Biochemist: How does a binder grip a surface crowded with charged side chains that water already solvates well? That is the problem at this site on a bacterial thiamine-binding protein domain-containing protein, and the binder is a nanobody.

The target sequence is: MIAEISVVPVGEEVDLASHVAKVIKVIHESGLDYKLNAMSTVVEGDSDSVFDLIKKCHNTMLETAQRVYTVIKLDERKDTDKKVKMIEHKVRSAEKELEKILKK

The starting nanobody is: QVQLVESGGGLVQTGDSLRLSCAASGRTSYIQAMGWFRQAPGKERELVAAIYFFDDKTYYADFAKGRFTISRDNAKNMLYLRMSSLKPEDTAVYYCAATEIHWTVLRESSFDYWGQGTQVTVSS

Structure prediction before any mutation:
Amino acid sequence: MIAEISVVPVGEEVDLASHVAKVIKVIHESGLDYKLNAMSTVVEGDSDSVFDLIKKCHNTMLETAQRVYTVIKLDERKDTDKKVKMIEHKVRSAEKELEKILKK
Amino acid sequence: QVQLVESGGGLVQTGDSLRLSCAASGRTSYIQAMGWFRQAPGKERELVAAIYFFDDKTYYADFAKGRFTISRDNAKNMLYLRMSSLKPEDTAVYYCAATEIHWTVLRESSFDYWGQGTQVTVSS
């Protein structure tokens, strides 16, 4: 399962970076593979671990913020024979197609 | 995109020390780990050492432990490999590699960006 997770505290203007850093630490400590992006973090793992992590990220932000807005995208495939991690495959596939478009 | 350029390779004698450098340029702010790989003629490319950017945790291949030290200078976007007590079996092309993904296991397929390699030759 791949999840894109964005956890945003609402009404917090001071020290947004420290709030985000706490959530990133939770993701790091989960033992799942992850990629940090500008506005989100992509994680990959088994379904139960990913859902447990999503819940923990949201609840961690709630410890210090009055209101939390969380956006989640999920992508799951039934193909269990895939040995290549999907976190890399999705980005690489788009980059390969873009390279074809940009060639003269 | 990330570009990697290795330097500091050359011909040295058994027992010598050598420091390899790797300059990273381009979109470097998302790098999560970097590593050094080596490939001797007719052999598969193998991990030498790696460093995670999150906490500077390091990993070494068994042959590198106690002889090689991986380090980085974040301000200069530089990765280093200090090699000491060099042996003829350390003769190889050494590659710098980087990934934007925090992989729990680092292997050759974990890295997306590669340098051109620098030759290290250790004579007896």

Structural biologist: It has to replace the water it displaces with suitable polar partners and cover what nonpolar surface there is. Here that means a target strand from Asp33 to Leu36, with helices nearby carrying His28, Ile87 and Glu88. Every structure and binding effect we discuss is computed, and none is measured. Numbering is sequential along each chain, with no antibody scheme. Substitutions are always in the binder, and each variant is built on and compared with the best design so far, the reference.

Biochemist: What do F54W in CDR2 and W103Q in CDR3 do together? Phe54 rests against target His28, and Trp103 covers target Asp33, Lys85, Ile87 and Glu88.

Structural biologist: The predicted effect is positive, and this becomes the reference. Trp54 contacts target Ile24 and His28, hydrogen-bonding to the latter, while Gln103 hydrogen-bonds to target Asp33 and Glu88. Glu88 also gains a salt bridge from binder Arg107 and a hydrogen bond from binder Ser109, although binder Glu100 loses its salt bridge to target Lys35. Better polar pairing may explain the gain, but neither substitution can be credited alone.

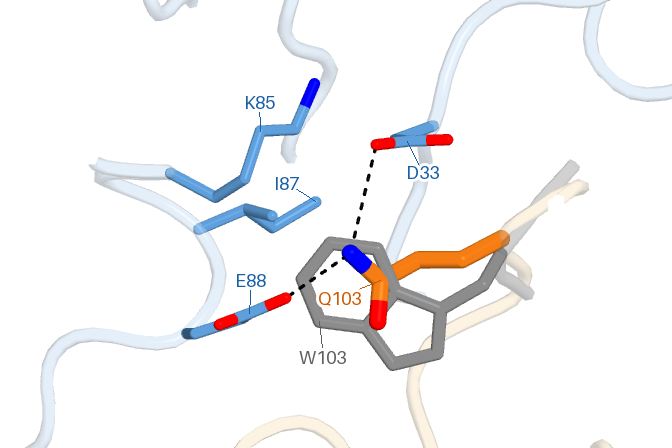
W103Q beside target Asp33, Lys85, Ile87 and Glu88, with the old side chain gray, the new one orange and target residues blue. Throughout, dashed lines are the polar contacts of just the one model drawn; the text follows the consensus of the predictions, so the two can differ.

Biochemist: How about W54T with S109K? Trp54 spans target Ile24 and His28, and Ser109 in CDR3 bonds to target Glu88.

Structural biologist: That variant ranks lower. Thr54 touches only target His28, without the hydrogen bond. Lys109 trades the Glu88 bond for contact with target His89 and a backbone hydrogen bond to target Arg92. Either loss could be responsible.

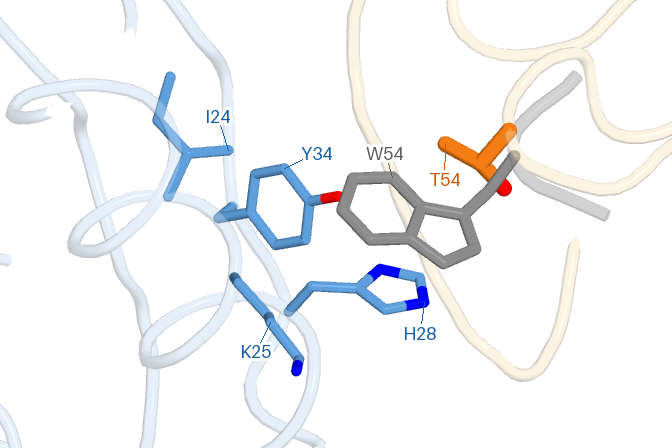
W54T with target Ile24, Lys25, His28 and Tyr34.

Biochemist: And W54I with Q103R? That replaces the same tryptophan, plus the glutamine bridging target Asp33 and Glu88.

Structural biologist: It is predicted to bind much more weakly. Arg103 forms salt bridges with both acids, but binder Arg107 and Ser109 lose their links to target Glu88, and Ile54 merely rests on target His28. The new arginine may displace existing partners, though its effect is entangled with losing the indole.

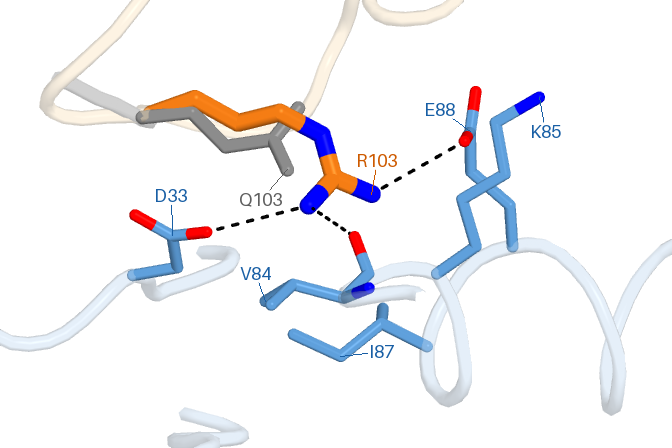
Q103R among target Asp33, Val84, Lys85, Ile87 and Glu88.

Biochemist: Suppose W54T comes with S109L, again changing the residues that hydrogen-bond to target His28 and Glu88.

Structural biologist: The calculation disfavors it. Thr54 keeps only a simple contact with His28. Leu109 lies against Glu88 without bonding to it, and binder Ile101 loses touch with that glutamate. Both Thr54 variants fall behind, which suggests the smaller side chain is a liability without isolating it.

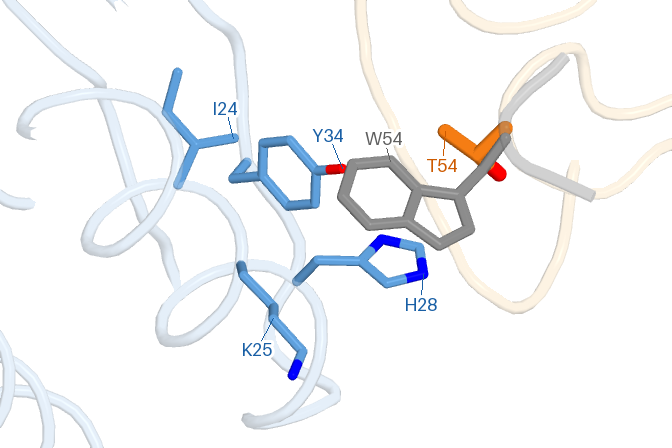
W54T near target Ile24, Lys25, His28 and Tyr34.

Biochemist: In CDR1, Tyr30 lies against target Leu36 and Asn37. What does Y30W do?

Structural biologist: The ranking is essentially unchanged, so Tyr30 stays. Trp30 extends the contact to target Ala38, while binder Trp54 leaves target Ile24 and binder Gln103 loses its bond to target Asp33. The gains and losses may cancel.

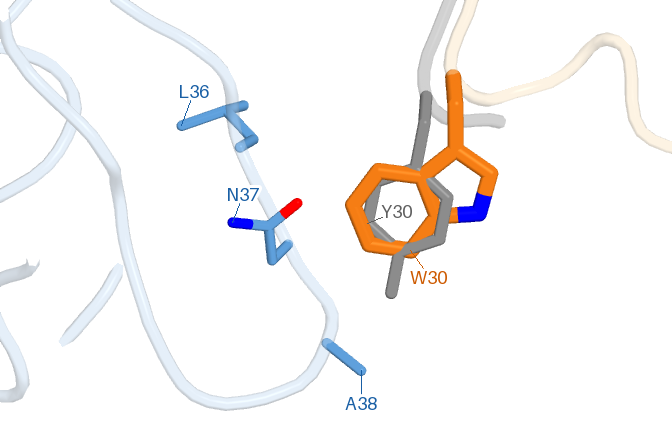
Y30W beside target Leu36, Asn37 and Ala38.

Biochemist: What about I101M and H102N in CDR3? Ile101 sits among target Lys35, Ile87 and Glu88. His102 touches target His28 and Tyr34, and its backbone hydrogen-bonds to that of Tyr34.

Structural biologist: The predicted effect is negative. Met101 keeps the same neighbors, and Asn102 retains the backbone bond but loses His28. Binder Gln103 also loses its bond to target Asp33. Removing the ring may cost surface coverage, or flexible methionine may fit less snugly than branched isoleucine.

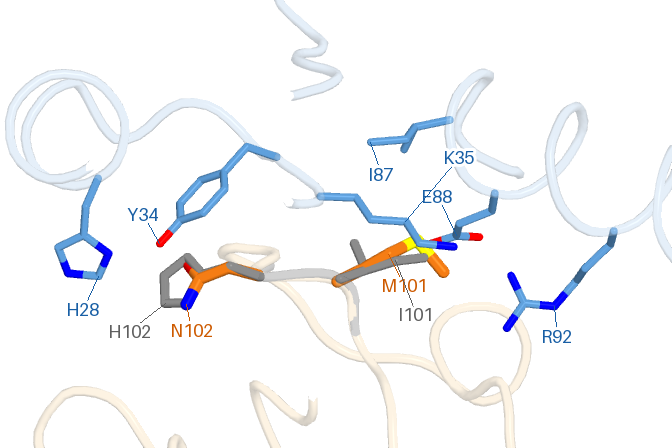
I101M and H102N with target His28, Tyr34, Lys35, Ile87, Glu88 and Arg92.

Biochemist: Arg107 in CDR3 makes a salt bridge to target Glu88. What happens with R107Y?

Structural biologist: The variant ranks far lower. It cannot be placed reliably on the target, so its contacts are unknown. Since this is the only substitution, the arginine appears important, plausibly because neutral tyrosine cannot replace its charge pairing.

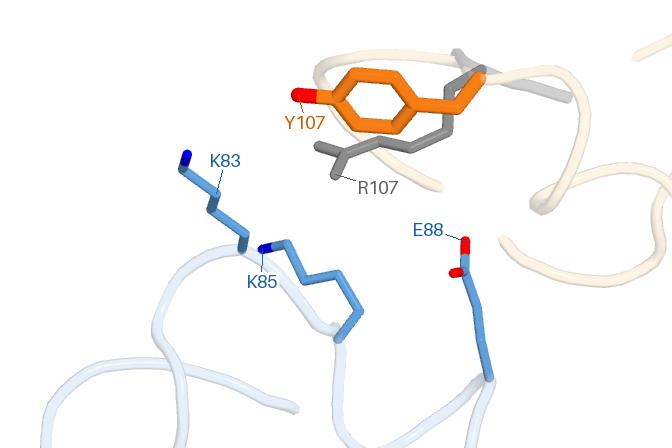
R107Y near target Lys83, Lys85 and Glu88.

Biochemist: Take H102Y with S109A. The histidine meets target His28 and Tyr34, and the serine bonds to target Glu88.

Structural biologist: This pair is predicted to bind more tightly, and both substitutions enter the reference. Tyr102 keeps both neighbors and the backbone bond, while Ala109 only grazes Glu88. The larger ring may fit better, but the contacts show no clear cause. The serine's hydrogen bond is at least dispensable in this combination.

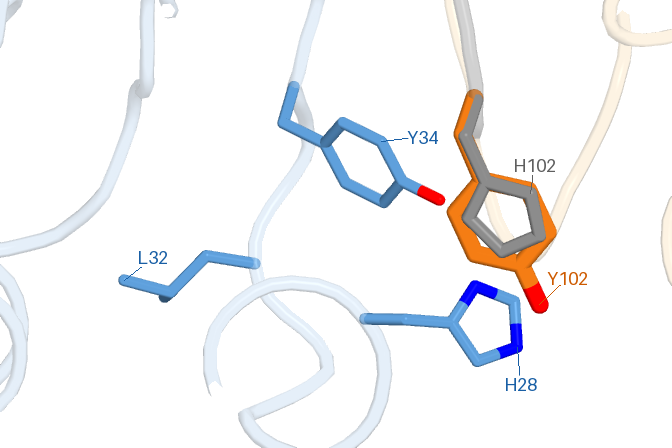
H102Y beside target His28, Leu32 and Tyr34.

Biochemist: What of T104A? That CDR3 threonine now just brushes target Gly31 and Asp33.

Structural biologist: The predicted effect is neutral, and the reference stands. Ala104 has only a faint contact with Asp33, so the threonine's hydroxyl and methyl probably contribute little.

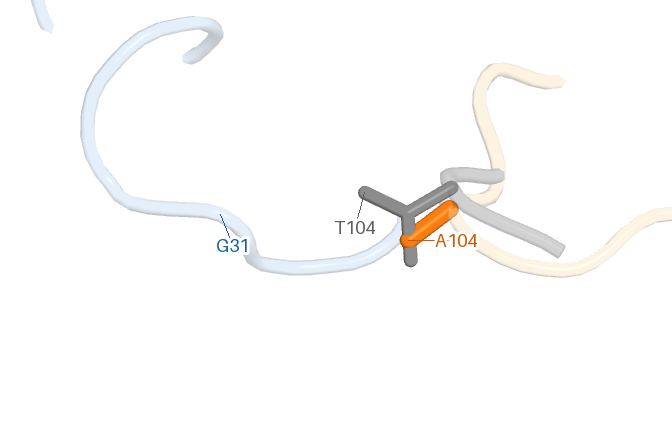
T104A next to target Gly31.

Biochemist: And Y30D with F111L? In this reference Tyr30 contacts target Asn37, and Phe111 in CDR3 skims target Lys90.

Structural biologist: They are strongly disfavored by the calculation. Asp30 finds no stable partner, and Leu111 only brushes target Arg92. Replacing an aromatic ring with a short acid may forfeit useful packing. Phe111 might also support the binder's own loop, which these contacts cannot establish.

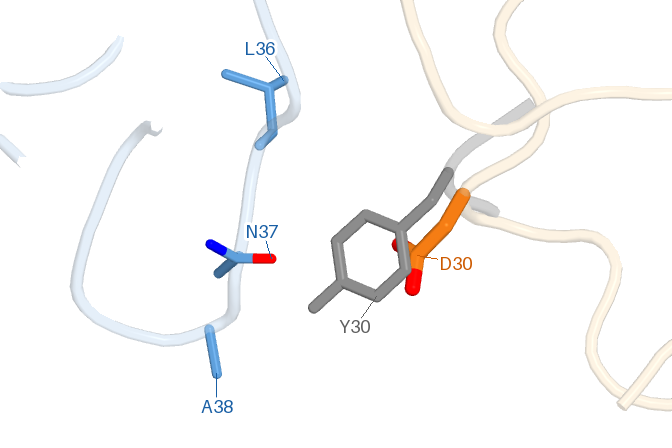
Y30D with target Leu36, Asn37 and Ala38.

Biochemist: Ala109 hardly reaches target Glu88. How does A109V fare?

Structural biologist: It ranks higher and becomes the reference. Val109 settles against Glu88, as does binder Arg107, and binder Ser110 gains a hydrogen bond to it. A compact branched side chain may help organize the loop around that glutamate, apparently outweighing Arg107's new proximity to the positive charge of target Lys85.

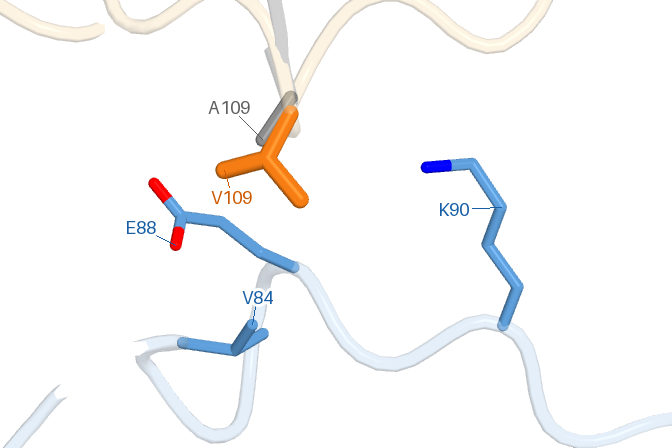
A109V among target Val84, Glu88 and Lys90.

Biochemist: What about T104A with its neighbor V105K? Thr104 lightly touches target Gly31 and Asp33, and Val105 has no consistent target contact.

Structural biologist: The variant ranks about level, and neither substitution is kept. Ala104 grazes Asp33, and Lys105 finds no lasting partner. An added charge probably matters little when it stays outside the interface.

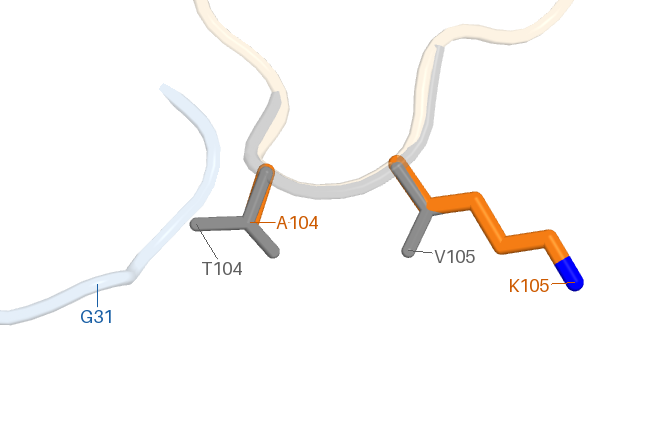
T104A and V105K near target Gly31.

Biochemist: Trp54 now covers target Ile24, Lys25 and His28, with its hydrogen bond to His28. What does W54I do alone?

Structural biologist: It is predicted to bind more weakly. Ile54 reaches only His28 and has no polar group to bond with it, and binder Gln32 loses contact with target Tyr34. This isolates position 54 and suggests that the indole's breadth, its hydrogen bond or both matter.

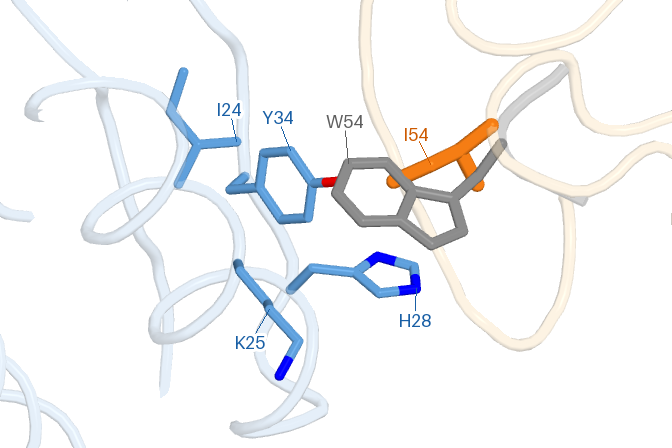
W54I beside target Ile24, Lys25, His28 and Tyr34.

Biochemist: Consider Y30F with S110G. Tyr30 rests on target Leu36 and Asn37, and Ser110 in CDR3 bonds to target Glu88.

Structural biologist: The predicted effect is strongly negative. Phe30 keeps both contacts, but Gly110 only skims target Glu88 and Arg92. Binder Gln103 lets go of target Asp33, which bonds to binder Thr104 instead. Glycine removes a hydroxyl and may loosen CDR3, though a cost from losing the tyrosine hydroxyl cannot be excluded.

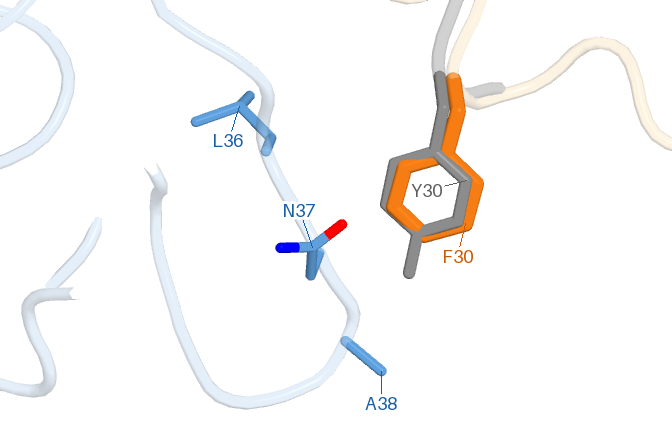
Y30F against target Leu36, Asn37 and Ala38.

Biochemist: How do Y102H and Q103Y fare? Tyr102 lies against target His28 and Tyr34, and Gln103 bonds to target Asp33 and Glu88.

Structural biologist: Together they rank far lower. His102 keeps the same partners. Tyr103 touches target Asp33 and Lys85 but hydrogen-bonds only to Glu88, and binder Arg107 loses a bond to the backbone of target Lys83. A bulky ring at 103 may disturb this polar network, and the return to histidine may contribute.

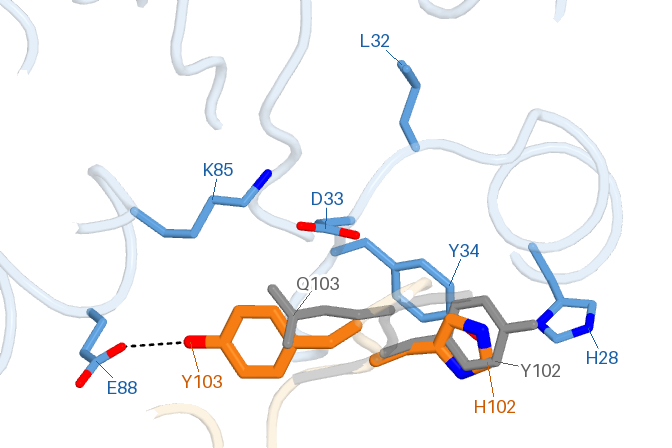
Y102H and Q103Y with target His28, Leu32, Asp33, Tyr34, Lys85 and Glu88.

Biochemist: What does W54L do where the indole meets target Ile24, Lys25 and His28?

Structural biologist: Leucine is disfavored by the calculation. Like isoleucine and threonine, it contacts only His28 and makes no hydrogen bond there. Hydrophobicity alone seems insufficient for this face of the helix.

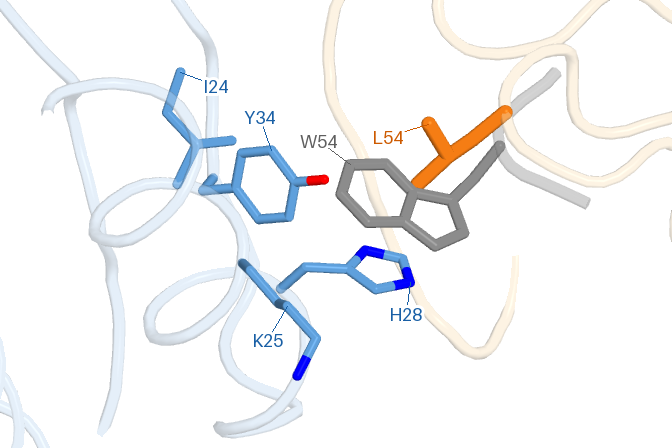
W54L near target Ile24, Lys25, His28 and Tyr34.

Biochemist: And I101L with F111N? Ile101 nestles against target Lys35, Ile87 and Glu88, while Phe111 now has no persistent target contact.

Structural biologist: Binding is predicted to be much weaker. No trustworthy bound arrangement emerges, so contacts cannot explain it. Altered branching at 101 could spoil the fit, or losing Phe111 could unsettle the loop. Both variants that replace Phe111 drop sharply, but each carries another substitution.

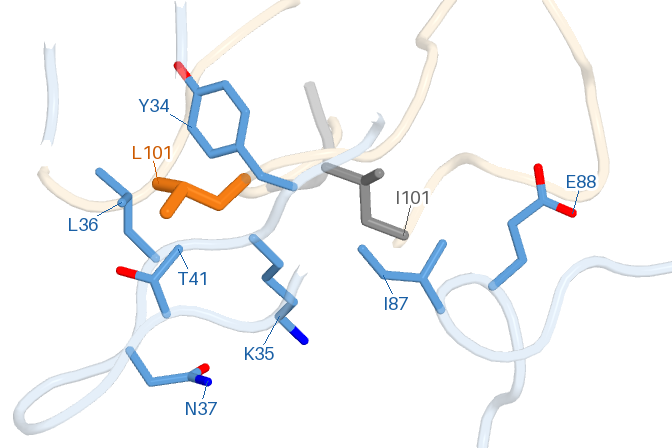
I101L, laid onto the earlier design's pose, with target Tyr34, Lys35, Leu36, Asn37, Thr41, Ile87 and Glu88.

Biochemist: What about Y30R and Y102S? Tyr30 contacts target Leu36 and Asn37, and Tyr102 contacts target His28 and Tyr34.

Structural biologist: The calculation strongly disfavors the pair, and again the binder's placement is too uncertain to describe. Removing both rings plausibly strips away packing along the target strand, but their shares cannot be separated.

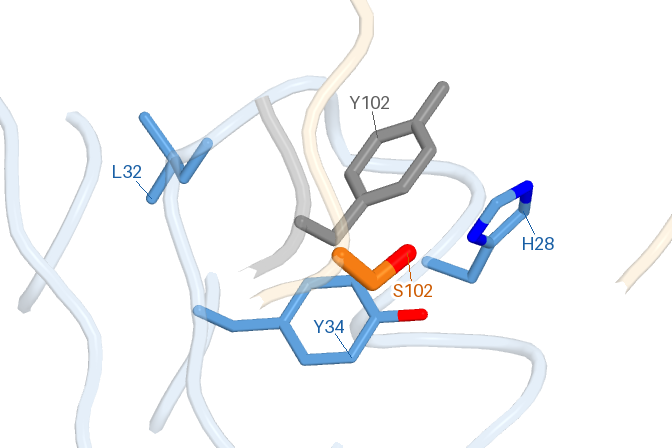
Y102S, laid onto the earlier design's pose, with target His28, Leu32 and Tyr34.

Biochemist: What does T104A do alone in the present reference, where Thr104 still skims target Gly31 and Asp33?

Structural biologist: Predicted binding is about the same, and Thr104 stays. Ala104 lightly touches Asp33, while binder Tyr30 loses target Asn37 and binder Arg107 moves away from target Lys85. As before, the threonine side chain seems to add little.

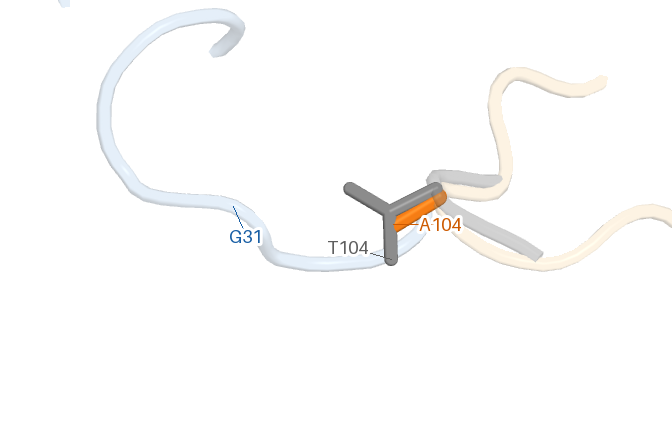
T104A beside target Gly31.

Biochemist: Which design is best overall?

Structural biologist: The reference established by A109V, which differs from the start by F54W, H102Y, W103Q and S109V. It ranks far higher than the starting nanobody, and its interface is predicted with moderate confidence.

Its sequence is: QVQLVESGGGLVQTGDSLRLSCAASGRTSYIQAMGWFRQAPGKERELVAAIYFWDDKTYYADFAKGRFTISRDNAKNMLYLRMSSLKPEDTAVYYCAATEIYQTVLREVSFDYWGQGTQVTVSS

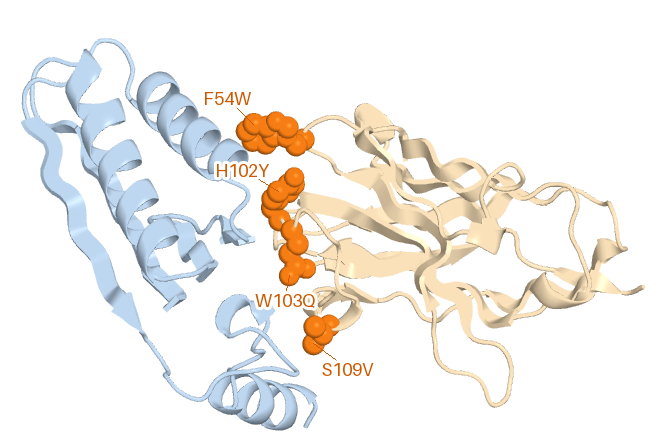
The whole final complex, with the target pale blue, the binder pale orange and side chains that differ from the start as orange spheres.

Biochemist: So what does this target want from a binder?

Structural biologist: The predictions favor aromatic coverage around target His28 and Tyr34, with polar partners for target Asp33 and Glu88. Single substitutions give the clearest support for three binder residues: broad, hydrogen-bonding Trp54 against the helix, positive Arg107 paired with Glu88, and compact, nonpolar Val109 beside that same glutamate.

Paired substitutions point less directly to other binder preferences: branched Ile101 against target Lys35 and Ile87, aromatic Tyr102 with its backbone bonded to the strand, the Gln103 amide between the two acids, and the Ser110 hydroxyl on target Glu88. Binder position 30 accepts tyrosine or tryptophan, 104 tolerates alanine, and 105 tolerates lysine alongside that alanine.

The predictions argue against shrinking binder Trp54 or exchanging Arg107 for tyrosine. More tentatively, they disfavor charged residues at binder position 30, small polar ones at 102, bulky ones at 103, glycine at 110, and replacing Ile101 or Phe111, even though that phenylalanine hardly meets the target.